# A minibinder against a GGDEF domain-containing protein from Tepidibacter thalassicus

The binder covered a largely helical surface of this target. Aliphatic side chains formed a hydrophobic patch, with tyrosines and polar residues farther along the helix and a short loop alongside.

Target sequence: MSNNTDITLSASIAFMKNKEAIMNVFKKADEGLKKAKEEGKNGIVIFDRFIKWEDFNEIFDLGEYIYKNLQNQTYSQSFIYRLLSYTNMVEEYVNSNYEDVSKLLYISKFNYDIYRNLIPKIANKLGIKNYKKDEEIIFKQEEISKLKKYFDNIPDENSFIYKYMKIALNYAVRKNRGGE

Starting binder, 65 residues: MIINVDLDFAGRRIPIEIDLDQDKAQFREDNIDISYFVFPDGKIIIILLDWDTEEGAVVVFQYDQ

Predicted structure:
């Protein structure tokens, strides 16, 4: 290896052969992460893409968070599949060199989904009967704010939602079904 | 600085106040969800969706100061 700072060391490589193997990809990546931390490396390759360790940790942490909310039924499986459909719209927008602007409608579709499907569940958990008066409190709940961080913005080719969101969503759905 | 944009959407004329000092905003007019995004280069993206009919529009324009 040269001493050039433009060269990035990879710890291990895990390849997903199909969408049904996504848990195996995370498992192999987790094993590679442990090995890379022992060797002082700064990233991993998944799906033929280099992922910095901070990005991998974010993907895993988000996937685990979504899984937790699937387990406690705050997020339904159908909600997660709709989030996946929104990521398809993100890809269409970015891959069109930002010309297919109609695909940005995913932002408002996401907000509708939150308002119609998620807010009532969170309000019920909090014992809030008139959630229109306490809307600010409900929207600050982590189950909403954590998703809005990714979905409530105009994306580009560097955005997490474009690069990694599908991985986190698929991880959570696969884990929730009891598969590895 | 606030600018005003009138949009024809879903058979209605919708006046939108855009605060150029904010990078984004979201609000609703009845069932119509309205979001706008302001970019440093003066590009503005407005996203409208009628939550009842699912009729939607995205408006992109450039504001030059």
């Amino acid at each position: 290896m040269s001493n050039n700072t433009d060269i990035t060391l990879s710890a291990s490589i895990a390849f997903m052969k199909n969408k049904e193997a996504i848990m195996n990809v995370f498992k192999k990546a987790d094993e590679g992460l442990k090995k890379a931390k022992e060797e002082g490396k700064n990233g991993i390759v998944i799906f033929d893409r280099f992922i910095k360790w901070e990005d991998f940790n974010e993907i895993f942490d988000l996937g685990e968070y979504i899984y937790k909310n699937l387990q406690n039924q705050t997020y339904s499986q159908s909600f997660i599949y709709r989030l996946l459909s929104y990521t398809n719209m993100v890809e269409e927008y970015v891959n069109s060199n930002y010309e297919d602007v109609s695909k940005l409608l995913y932002i408002s579709k996401f907000n509708y989904d939150i308002y119609r499907n998620l807010i009532p569940k969170i309000a019920n958990k909090l014992g809030i009967k008139n959630y229109k008066k306490d809307e600010e409190i409900i929207f600050k709940q982590e189950e909403i704010s954590k998703l809005k961080k990714y979905f409530d913005n105009i994306p580009d080719e560097n955005s997490f939602i474009y690069k990694y969101m599908k991985i986190a969503l698929n991880y959570a759905v696969r884990k929730n079904r009891g598969g590895e | 600085m606030i600018i005003n944009v009138d949009l024809d959407f879903a058979g209605r004329r919708i006046p939108i106040e855009i605060d150029l000092d904010q990078d984004k905003a979201q609000f609703r007019e009845d069932n119509i969800d309205i979001s706008y995004f302001v970019f440093p280069d003066g590009k503005i993206i407005i996203i409208l969706l009628d939550w009842d009919t699912e009729e939607g529009a995205v408006v992109v324009f450039q504001y030059d100061q």

All structures and outcomes were computed, and none was measured.

Initially, the binder's Phe37, Phe39, Ile45, Ile47, Val58 and Val60 extended from its strands over the target's Val101, Leu104, Leu105, Ile107 and Ile154. Binder Leu49 and Trp51 covered the helix from Ser108 to Tyr115, while binder Lys24 reached the target loop at Asp152 and Asn153. Each round edited the working design, the best obtained up to that point.

## The target loop and the binder's aromatic residues

Round 1 combined F37Y, F39Y and W51Y, and the prediction placed the variant below the working design. Both binder phenylalanines had rested against target Ile154, where added hydroxyls may have been hard to bury. No reliable pose emerged to test that explanation.

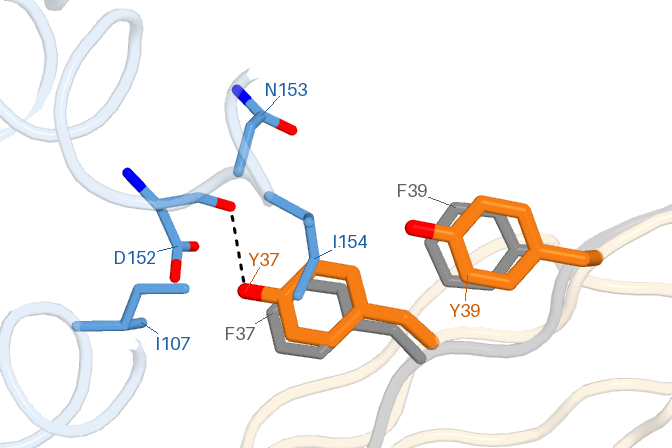
F37Y and F39Y near target Ile107, Asn153 and Ile154, with old side chains gray, new ones orange and target residues blue. Only one of the repeated predictions is pictured each time, with dashes for its possible hydrogen bonds; only those that persist from model to model count as bonds in the text.

In round 2, K24S, Q26L and W51F appeared to hurt predicted binding severely. Serine is probably too short to replace lysine's hydrogen bonds to the target loop, and phenylalanine cannot reproduce tryptophan's bond to target Ser108. Binder Gln26 had lain against target Asn111. The variant could not be placed with confidence.

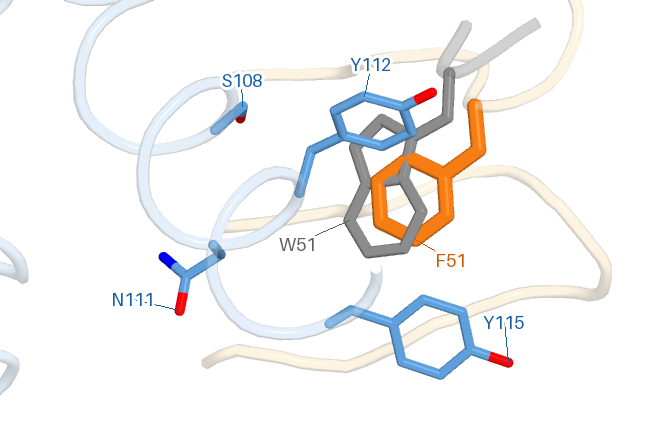
W51F beside target Ser108, Asn111, Tyr112 and Tyr115.

Round 3 introduced K24R, D33I and F37L; of the two designs, the working design was by far the better predicted binder. Arginine kept the positive charge, but isoleucine removed the group that bonded to target Ser108, and leucine offered less surface to target Ile107 and Ile154. The pose was again uncertain.

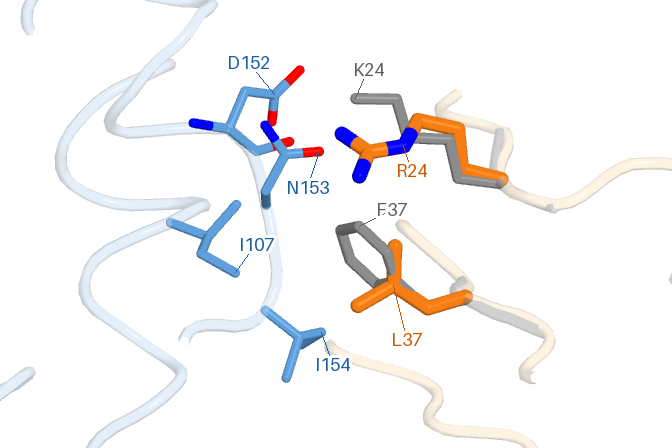
F37L and K24R near target Ile107, Asp152, Asn153 and Ile154, with the variant laid onto the earlier pose.

According to the model, R28K and F37W in round 4 probably lowered affinity. Binder Arg28 had only grazed target Tyr115, and neither new side chain held a steady contact. The binder shifted, losing hydrogen bonds to target Asn153 and Ser108, perhaps because tryptophan was too bulky for the phenylalanine's site.

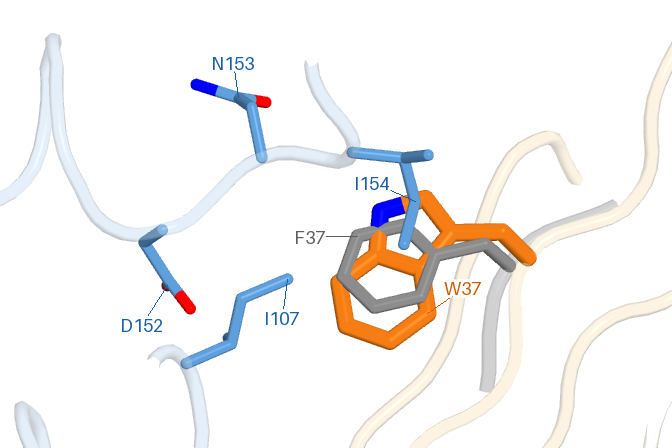
F37W near target Ile107, Asp152, Asn153 and Ile154.

## The helical face

Under Q26N, I45V and W51F in round 5, predicted binding was impaired. The shorter Asn26 scarcely reached target Asn111, and Val45 kept Ile154 but lost Leu104. Phe51 still lay against the target tyrosines, without the Ser108 hydrogen bond. A new salt bridge from binder Arg28 to target Glu135 evidently did not compensate.

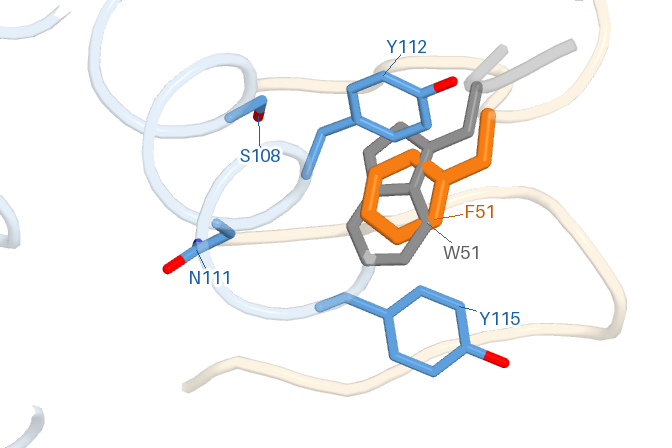
W51F with target Ser108, Asn111, Tyr112 and Tyr115.

Round 6 tested I45Y, W51M and V58M, which ranked below the working design in the prediction. The binder moved to a different surface, where Tyr45 bonded to target Asp30, Met58 met target Ile22, Val25, Phe26 and Ala29, and Met51 had no stable partner. The larger side chains at 45 and 58 may have fitted poorly over target Leu104.

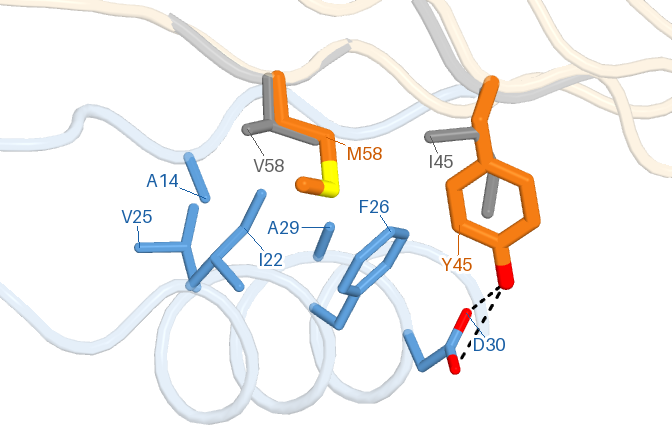
V58M and I45Y near target Ile22, Val25, Phe26, Ala29 and Asp30, with the old binder laid onto the new pose.

In round 7, S35N, L49F and W51Y appeared to help predicted binding greatly, and all were carried forward. Binder Asn35 formed a hydrogen bond to target Ser108 that serine had not. Phe49 retained leucine's contacts with target Ser108 and Lys109 and added Tyr112, while Tyr51 stayed against Tyr112 and Tyr115 but gave up Ser108 and Asn111. Binder Asp33 and Glu54 gained hydrogen bonds to target Asn111 and Tyr112, respectively.

Aromatic packing and polar bonding thus seemed to be shared among more residues. No edit was isolated, but the result showed that Tyr51, also present in round 1, could suit this interface.

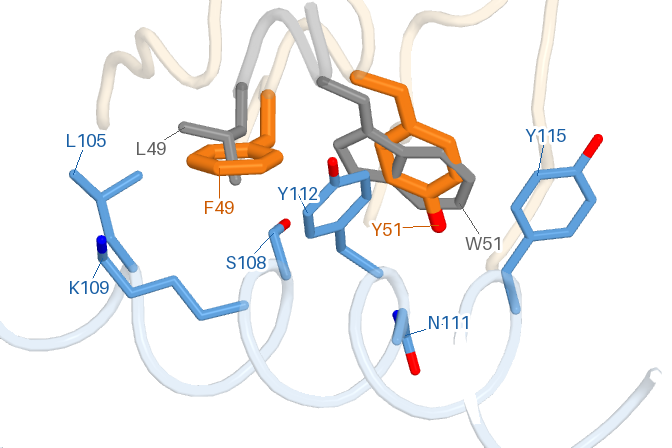
W51Y and L49F with target Ser108, Lys109, Asn111, Tyr112 and Tyr115.

Round 8 made Q26K, F37S and V60I, and the working design remained much the stronger predicted binder. Ser37 lost the ring's contacts with target Ile107 and the loop, and Lys26 found no partner. Binder position 60, formerly on target Val101, now lay near target Phe26 and Ala29 in a different pose. Removing the ring plausibly destabilized the original arrangement.

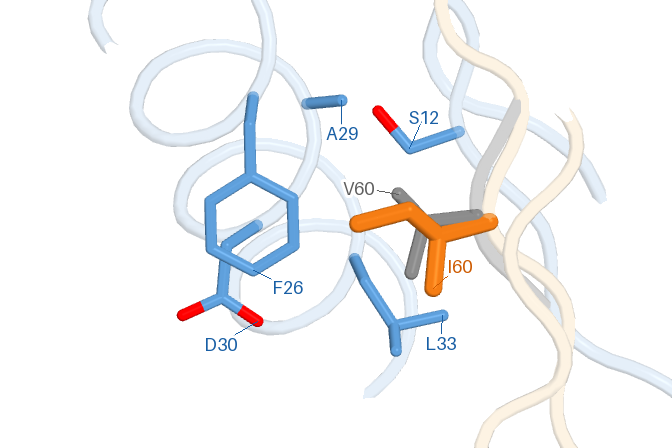
V60I near target Ser12, Phe26, Ala29 and Asp30, with the old binder laid onto the new pose.

## The polar rim and the binder's periphery

The model suggested that K24P and N35D in round 9 sharply lowered affinity. Proline, a poor strand residue, lost lysine's salt bridge to target Asp152 and its hydrogen bond to Asn153. Binder Asp35 left target Ser108 and sat near Asp152, where like charges would be expected to repel. Binder Asp33 also lost its hydrogen bonds to the helix.

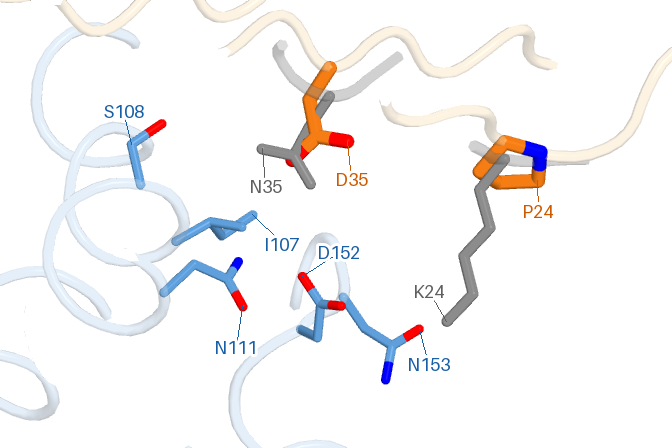
N35D and K24P near target Ser108, Asn111, Asp152 and Asn153.

With I14V and D64N in round 10, predicted binding improved, and both edits were kept. Neither binder position, in a strand and a loop respectively, contacted the target steadily before or after. Binder Asn35 gained packing against target Ile107, but the contacts did not otherwise explain the result.

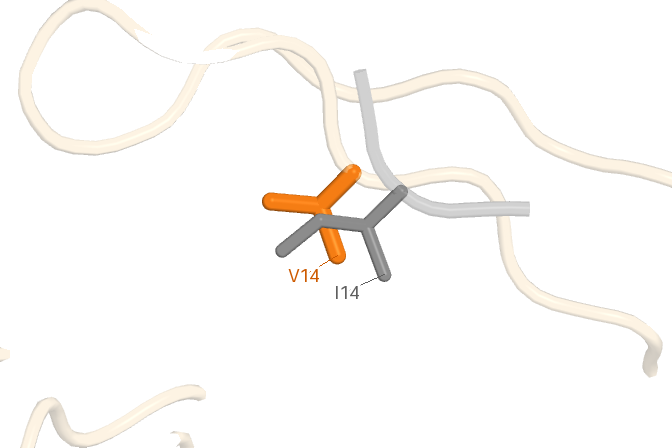
I14V, with no target residue close enough to be drawn.

Round 11 combined K24L, F49D and V60A, which the prediction placed far below the working design. Leucine could not pair with target Asp152, and aspartate replaced the ring that had covered target Tyr112. Neither held a contact, and the binder relocated, with Ala60 against target Ala29 and Leu33 instead of Val101.

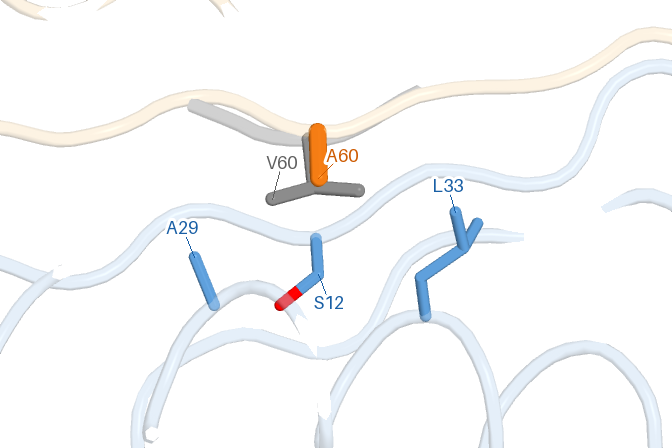
V60A near target Ser12, Ala29 and Leu33, with the old binder laid onto the new pose.

In round 12, V5K, D33E and A57E appeared to help predicted binding and entered the working design. Binder position 5 stayed out of contact, and Glu57, like alanine, only brushed target Leu105. Glu33 kept the hydrogen bond to target Ser108 but lost Asn111. Binder Asn35 also lost its contacts, and Lys24 its salt bridge, so the contacts left the gain unexplained.

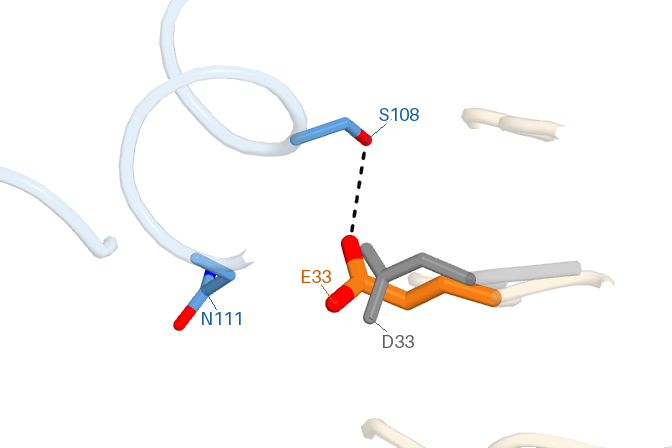
D33E beside target Ser108 and Asn111.

## The hydrophobic patch and its flanking contacts

Round 13 introduced F37M, F39M and E54W; the working design was by a wide margin the better predicted binder. Flexible methionines replaced the rings over target Ile154. Binder Glu54 had bonded to target Tyr112 and formed a salt bridge with Arg116, which neutral tryptophan cannot supply. No dependable pose was obtained.

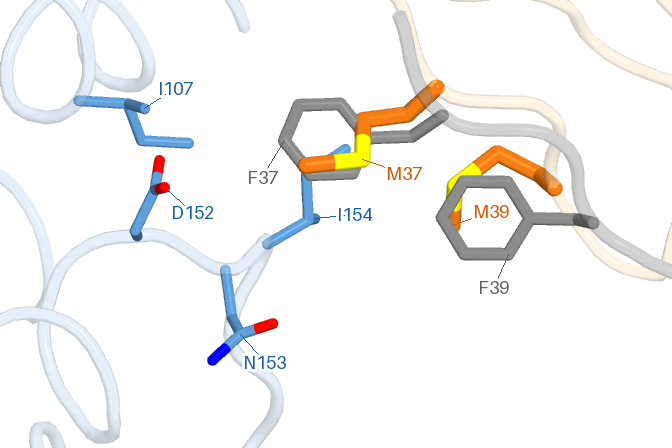
F37M and F39M near target Ile107, Asp152, Asn153 and Ile154.

In the model, K24Q, I47T and E57W in round 14 reduced affinity substantially. Binder Gln24 still bonded to the backbone of target Asp152 but lost Asn153, and Trp57 remained marginal. The smaller, polar Thr47 kept Leu105 but lost Leu104 and Ile107. Binder Ile45 and Val58 also lost packing, suggesting looser coverage of the whole patch.

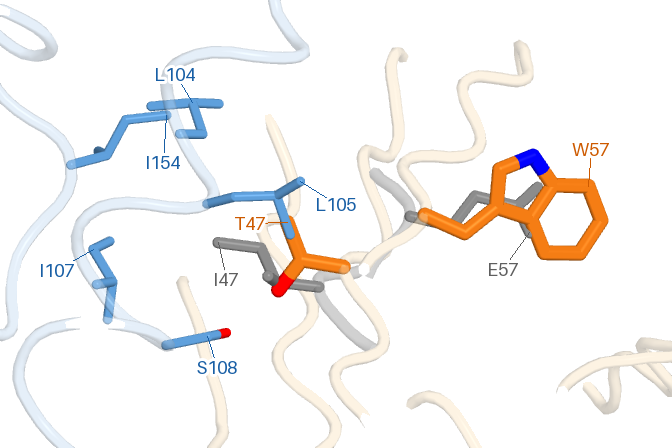
I47T and E57W near target Leu104, Leu105, Ile107 and Ile154.

Under Q26V and E54G in round 15, predicted binding was strongly impaired. Val26 lost glutamine's light contacts with target Asn111, Lys148 and Asp152, while glycine left no side chain for target Tyr112 and Arg116. Binder Lys24 also let go of the loop, so both flanks appeared weakened, although Val58 gained contact with target Ser102.

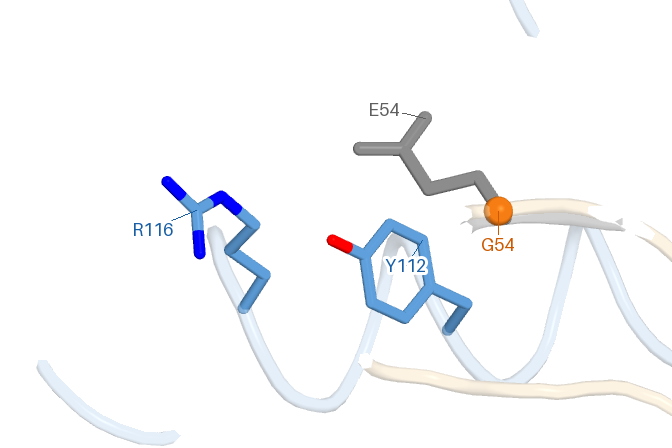
E54G near target Tyr112 and Arg116.

Round 16 tested Q26T, R28W and E33A, which ranked far below the working design in the prediction. None of the new side chains engaged the target steadily, removing Arg28's packing on target Tyr115 and Glu33's bond to Ser108. Binder Lys24 again lost its hydrogen bonds, suggesting that these rim contacts supported one another.

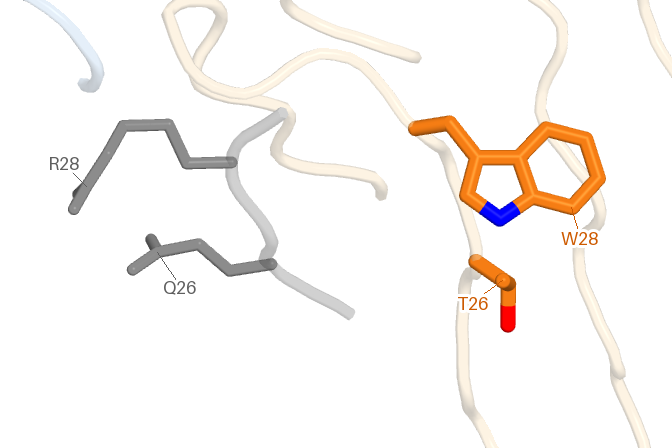
Q26T and R28W, with the old binder laid onto the new pose and no target residue close enough to be drawn.

## The complete interface

The best design came from round 12 and carried V5K, I14V, D33E, S35N, L49F, W51Y, A57E and D64N. It had a confidently modelled interface and was predicted to bind far better than the starting design.

Final binder: MIINKDLDFAGRRVPIEIDLDQDKAQFREDNIEINYFVFPDGKIIIILFDYDTEEGEVVVFQYNQ

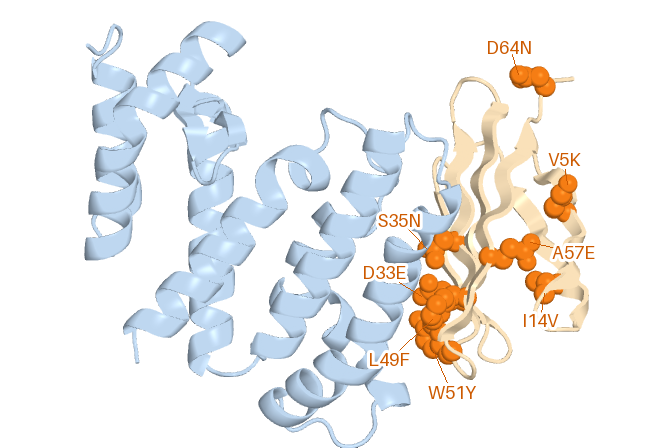
The final complex, with the target pale blue, the binder pale orange and side chains that differ from the start as orange spheres.

Because edits came in groups, preferences at single positions remained inferences. The predictions favored a hydrophobic center, with binder Ile45, Ile47, Val58 and Val60 over target Val101, Leu104, Leu105 and Ile107, and Phe37 and Phe39 against Ile154. They also favored aromatic rings at binder positions 49 and 51 beside target Tyr112 and Tyr115. At the rim, the preferred arrangement had Lys24 on the target loop with Gln26 nearby, Arg28 on Tyr115, an acidic residue at 33 bonding to Ser108, and Glu54 paired with Tyr112 and Arg116.

Every variant that replaced binder Lys24, Gln26 or Phe37 fared worse. The predictions likewise disfavored variants that resized the central side chains or made them polar, removed Glu54, or brought a negative charge close to target Asp152.